# A minibinder against a TrmB N-terminal domain protein

The starting design was a 94-residue minibinder that laid two helices against its target, a transcription regulator TrmB N-terminal domain-containing protein from the TACK group.

Target sequence: MVGTMNILSVALKLLGMGRGEERLARHIYRKCGCTVSEIEKELKISRRTIYKNLIKLVKVGIVRRIPSEVNGRLAYMYHPLSSKELADLIKSRLDEVLGREEDVDSGTG

Starting binder: ENEFDEFSSDLKKYGKMYLKKGGSLEDLVDIVKENFPDASDKFVDKQRKNLKKMLDKLEKLVTPGNIDKVLDKELKKFMKDFKKDYKEDQKENQ

The two are predicted to dock like this:
Amino acid sequence: MVGTMNILSVALKLLGMGRGEERLARHIYRKCGCTVSEIEKELKISRRTIYKNLIKLVKVGIVRRIPSEVNGRLAYMYHPLSSKELADLIKSRLDEVLGREEDVDSGTG
Amino acid sequence: ENEFDEFSSDLKKYGKMYLKKGGSLEDLVDIVKENFPDASDKFVDKQRKNLKKMLDKLEKLVTPGNIDKVLDKELKKFMKDFKKDYKEDQKENQ
Repeated sequence: MVGTMNILSVALKLLGMGRGEERLARHIYRKCGCTVSEIEKELKISRRTIYKNLIKLVKVGIVRRIPSEVNGRLAYMYHPLSSKELADLIKSRLDEVLGREEDVDSGTG
Repeated sequence: ENEFDEFSSDLKKYGKMYLKKGGSLEDLVDIVKENFPDASDKFVDKQRKNLKKMLDKLEKLVTPGNIDKVLDKELKKFMKDFKKDYKEDQKENQ
């Protein structure tokens, strides 16, 4: 878990997440999964702010969103990635930005 | 686009649960808000009404043997209008 939180910090910075997203991500990772209702109660921030920050985390892939039934009610559950999955995410993003299989520039220089 | 496909898939899962076990319309409205946090209150209110109409229709049409087929058909209709409404909402709120 401690190592995972260090990798999470790297991923958050690499993927351009701000302080609002970081606060939610750290909470989700520490709790090993949360709903919006739990986040709202535990962090005491508005649902609108939660929605805006959570969607960014889901889109970049730092958290996984799972349709669920929680206490008889329909809700998304937001789950952390494993440390391996986080590392893979970071590597995939770096490969996308830096590496291309077809880098002909090295062939002439 | 991808966000609409994922939302539609999730809405199908929740729609089935709603039809089998009952549920709260507001749970589905929350799912709209979670997927489209930039949507206006006006858009959300309209989708609440449209969701209610769809669910009322589904309750009349669905049987144990046809739930997937009927739900797919009605969700396709709902999503067509939903996409149009959302695009219009985003233009007005830019």

Binder helix 1 ran along the target's strands, with Y14 against target P67, L74, A75 and Y76. Helix 2 stretched from target R73 to Y51, and the binder's P37, just beyond it, rested on target Y51, K52 and I55.

All structures were computed, and every binding outcome is a prediction rather than a measurement. Each variant was made from the best design so far, its parent, and compared with it.

## The two helices and their linking loop

D10M, in helix 1, gave a predicted loss. Methionine touched more of the target, adding L74 and A75, but could not keep the aspartate's hydrogen bond to target Y76. Binder Y14 also lost contacts, so the extra nonpolar surface apparently did not pay for the disturbance.

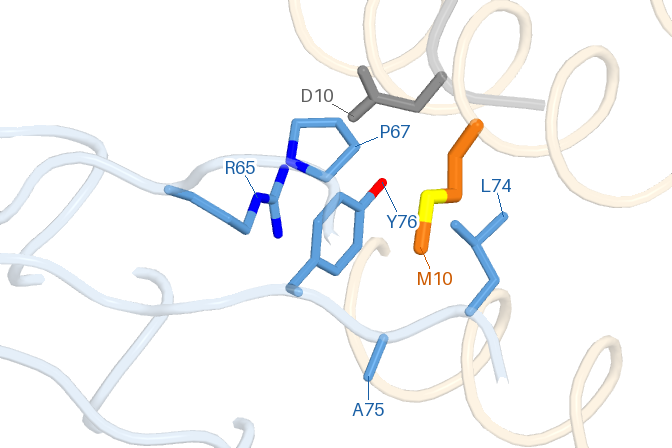
D10M near target P67, L74, A75 and Y76, with the old side chain gray, the new one orange and target residues blue. The close-ups each come from a single predicted structure, whose polar contacts are dashed; the text follows the consensus of the predictions, so the two can differ.

With S24K and E34Q, the modelled interface improved. The loop lysine lay against target R73, which serine had only grazed. In helix 2, glutamine kept the glutamate's packing on target V36, Y51 and Y76 and added a hydrogen bond to Y78, while binder D30 engaged target R47 and Y51. Both replacements were carried forward, their shares of the gain unresolved.

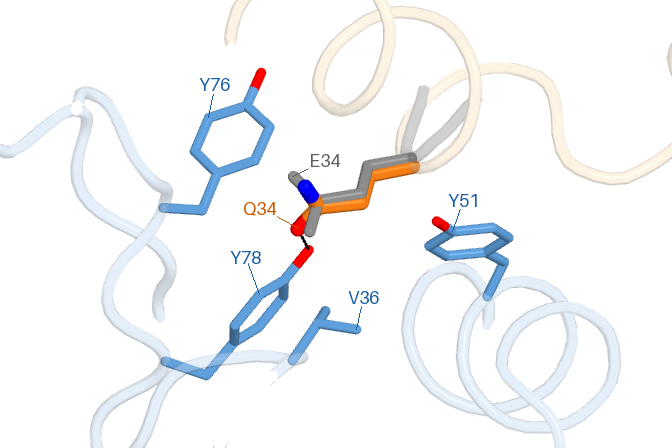
E34Q among target V36, Y51, Y76 and Y78.

K21N, toward the end of helix 1, was predicted to strengthen binding and was kept. A salt bridge to target E69 gave way to a hydrogen bond and packing with the same residue. Perhaps the short amide cost less to hold in place than a flexible lysine.

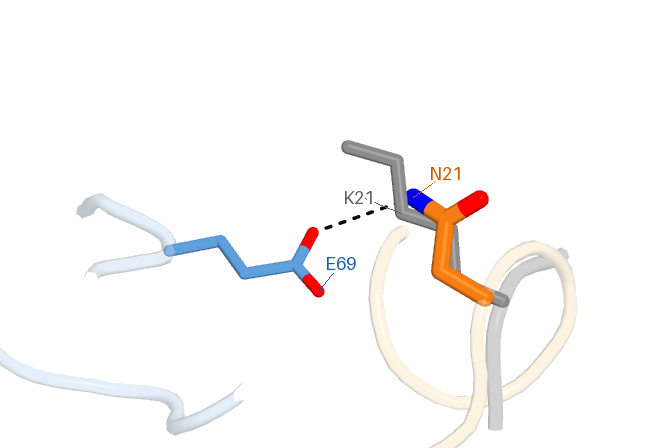
K21N beside target E69.

E3D with Y14F, both in helix 1, brought a predicted gain and became the parent. D3 formed a salt bridge with target K59, a contact E3 had no longer held steadily. F14 kept the tyrosine's packing without its hydrogen bonds to the backbone of target A75 and Y76, so the ring seemed to matter more than the hydroxyl.

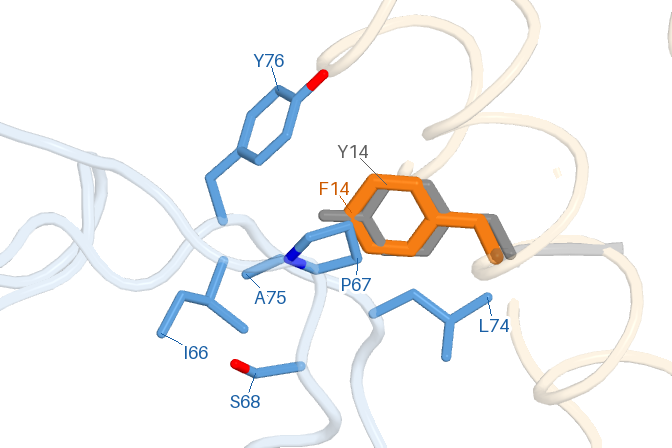
Y14F against target P67, L74, A75 and Y76.

## Helix 2 and the surface around target Y76

The modelled interface deteriorated with L28Y and D30V, both in helix 2. Tyrosine reached target L74, but valine gave up the aspartate's salt bridge to target R47 and its hydrogen bond and packing with Y51. Those losses plausibly outweighed the added contact.

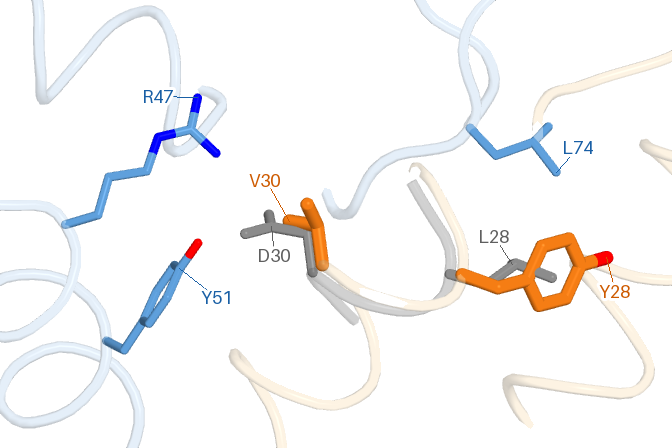
D30V and L28Y near target R47, Y51 and L74.

F14N with D30I produced a large predicted loss. The binder could no longer be placed with confidence, leaving no new contacts to interpret. The pair had removed both the ring on the target's strands and the carboxylate facing target R47.

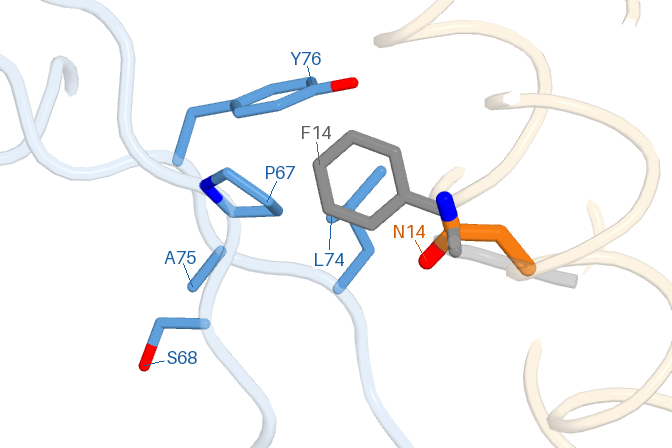
F14N with target P67, S68, L74, A75 and Y76.

D38Y, in the loop after helix 2, left predicted binding about the same and was not kept. The ring settled against target K52, which aspartate had scarcely reached, but this peripheral contact seemed to be worth little.

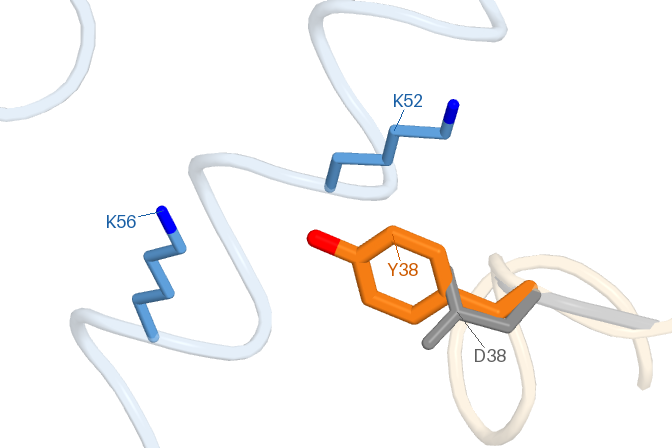
D38Y near target K52 and K56.

D10L with I31L was predicted to weaken binding sharply. L10 still packed on target P67 and Y76 but, like methionine earlier, lacked the hydrogen bond. In helix 2, L31 kept target Y76 and lost A75, and binder M17 and Y18 shed contacts too. Side-chain shape probably mattered here alongside hydrophobicity.

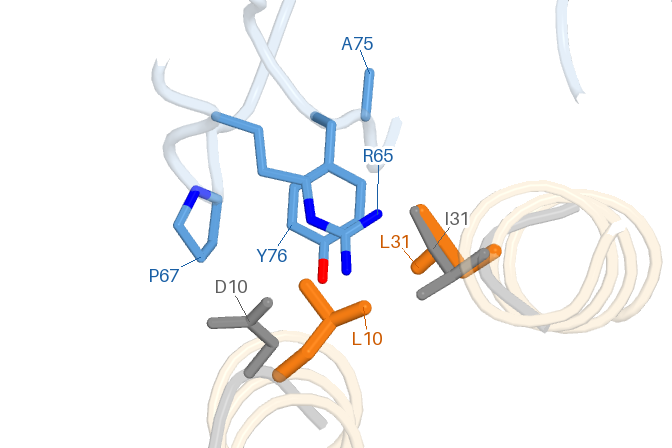
D10L and I31L around target R65, P67, A75 and Y76.

## Polar contacts along the edges

D3E with K24D made no appreciable predicted difference, and the parent stayed. E3 let go of the salt bridge to target K59, while D24 formed one with target R73 in place of lysine's packing. The effects may have cancelled, or both may have been small.

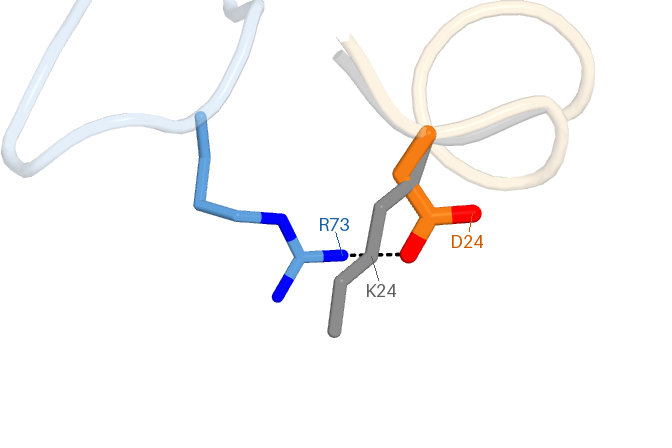
K24D beside target R73.

A predicted loss followed N21H with N35L. Both new side chains packed where asparagines had made hydrogen bonds: H21 on target E69, and L35, in helix 2, on target R65 and Y76. Leucine offers those polar groups no partner, a likely cost, although binder D3, D30 and Q34 also lost contacts.

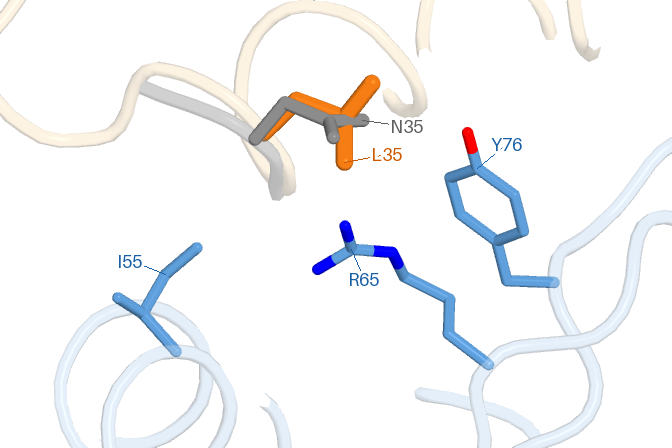
N35L near target I55, R65 and Y76.

D3N was neutral in the prediction and was set aside. The uncharged amide lost the salt bridge to target K59, suggesting that this bridge contributed little. In hindsight, that pointed toward Y14F in the earlier paired gain, without proving it.

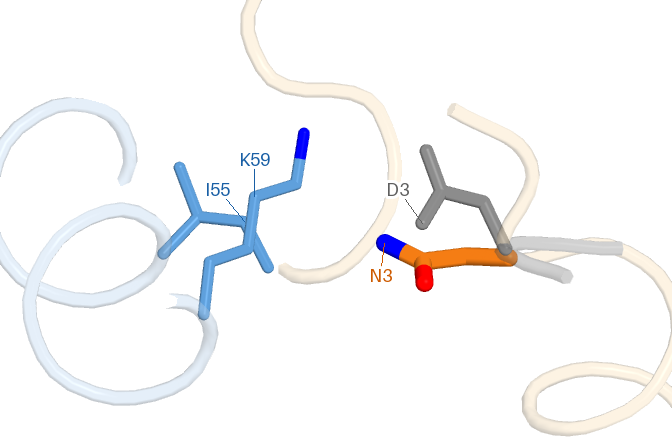
D3N near target I55 and K59.

With D27M and I31T in helix 2, the modelled interface deteriorated markedly. Methionine preserved packing on target R73 and L74 but lost the salt bridge to R73 and the hydrogen bond to the L74 backbone. The smaller threonine, like leucine before it, lost target A75. Either change could have been responsible.

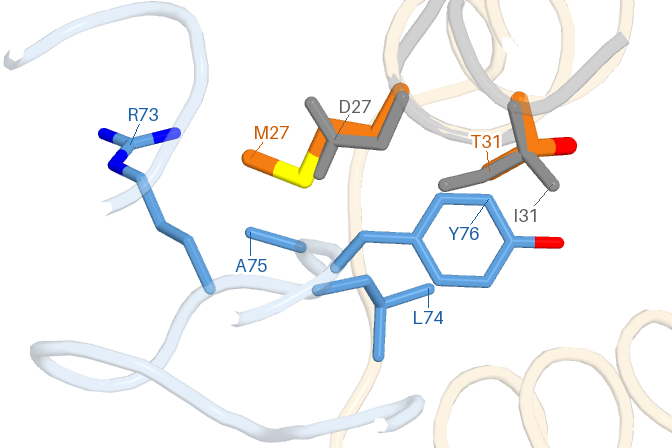
D27M and I31T against target R73, L74, A75 and Y76.

Predicted binding hardly moved with D38N, which was not adopted. Asparagine, like aspartate, only brushed target K52, and a new salt bridge between binder D41 and target R48 brought no evident benefit.

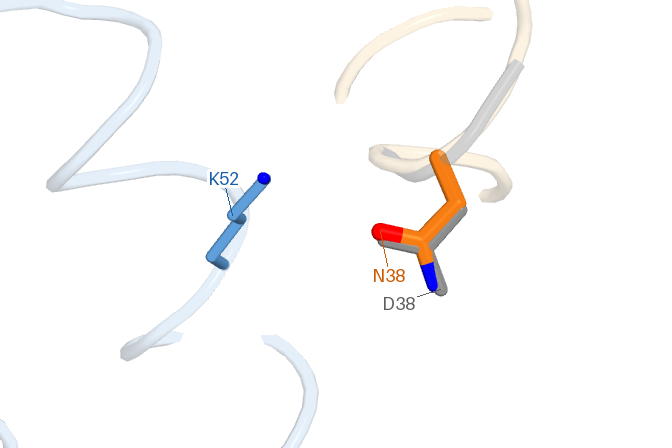
D38N near target K52.

## Contacts at target Y51 and L74

D3Y with Q34Y caused a large predicted loss. Y3 made no lasting contact. Y34 still touched target Y51 and Y76 but lost V36 and the hydrogen bond to Y78, while binder D30 and P37 came away from Y51. Since position 3 had tolerated losing its salt bridge, the bulky ring at 34 was the likelier cause.

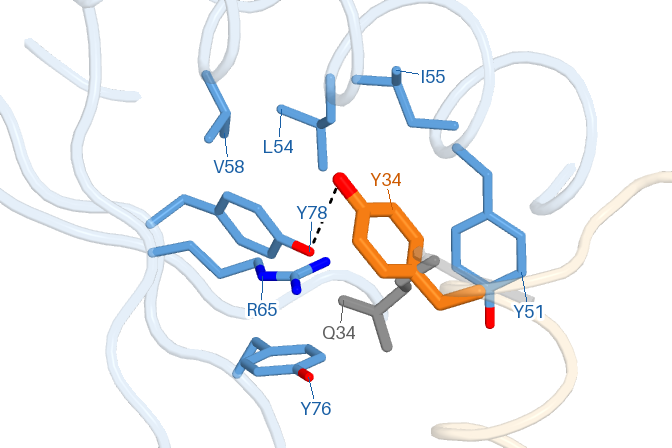
Q34Y among target Y51, I55, R65, Y76 and Y78.

G22T with P37Y, one in each loop flanking helix 2, was predicted to weaken binding. T22 gained packing on target E69 and L74, and binder G23 made a backbone hydrogen bond with target G72. However, Y37 lost the proline's contact with target I55, and binder N21 lost its hydrogen bond to E69. Replacing glycine and proline may also have changed the loops' preferred shapes.

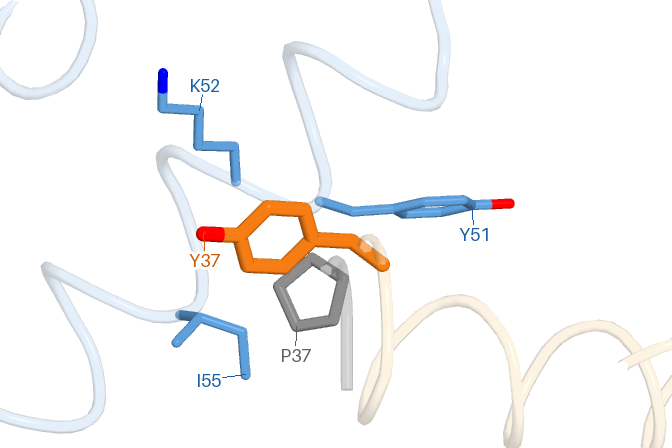
P37Y beside target Y51, K52 and I55.

The modelled interface deteriorated greatly with F14N and D30E. Glutamate reproduced the aspartate's contacts with target R47 and Y51, whereas the small, polar N14 hardly reached the patch that phenylalanine had covered. That contrast implicated the missing ring, though F14N was never tried alone.

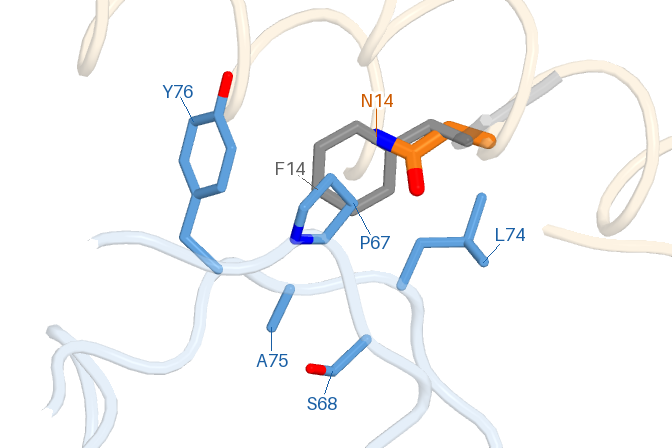
F14N facing target P67, S68, L74, A75 and Y76.

N21H with D27E left the modelled interface essentially level, and the parent stood. H21 again traded its hydrogen bond to target E69 for packing, while E27 kept the salt bridge to target R73 and the bond to the L74 backbone. Histidine's apparent tolerance here made N35L the stronger suspect in the earlier loss.

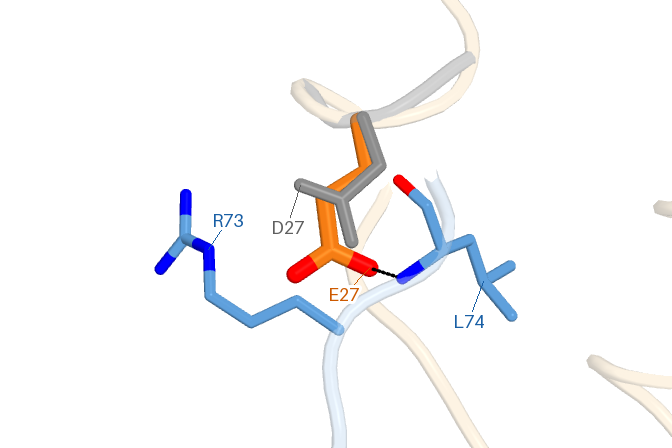
D27E beside target R73 and L74.

## What the target wants from a binder

The best design carried E3D, Y14F, K21N, S24K and E34Q. Its modelled interface was confident and far better than the starting one.

Final binder: ENDFDEFSSDLKKFGKMYLKNGGKLEDLVDIVKQNFPDASDKFVDKQRKNLKKMLDKLEKLVTPGNIDKVLDKELKKFMKDFKKDYKEDQKENQ

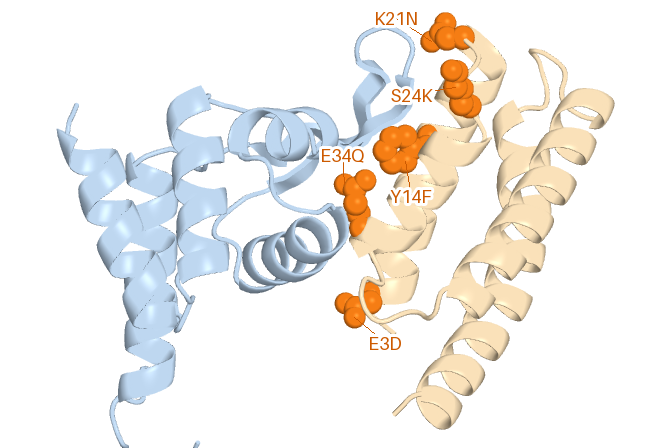
The final complex, with the target pale blue, the binder pale orange and side chains that differ from the start as orange spheres.

The predictions favor a nonpolar center on target P67, L74, A75 and Y76, covered by an aromatic ring at binder position 14 and isoleucine at 31. Around it they favor binder side chains with matched polar partners: D10 for target Y76, N35 for R65 and Y76, Q34 for Y78, and carboxylates at 27 and 30 for R73 and R47. Asparagine did better than lysine at 21, and P37 appeared to suit the target's Y51 and I55. Much of this rests on paired replacements, so individual assignments remain inferences.

Binder positions 3 and 38 seemed to offer little leverage. The predictions argue against a small polar residue at 14, a bulky ring at 34, and trading the hydrogen-bonding groups at 10, 27, 30 and 35 for hydrophobic ones, even when these touch more of the target.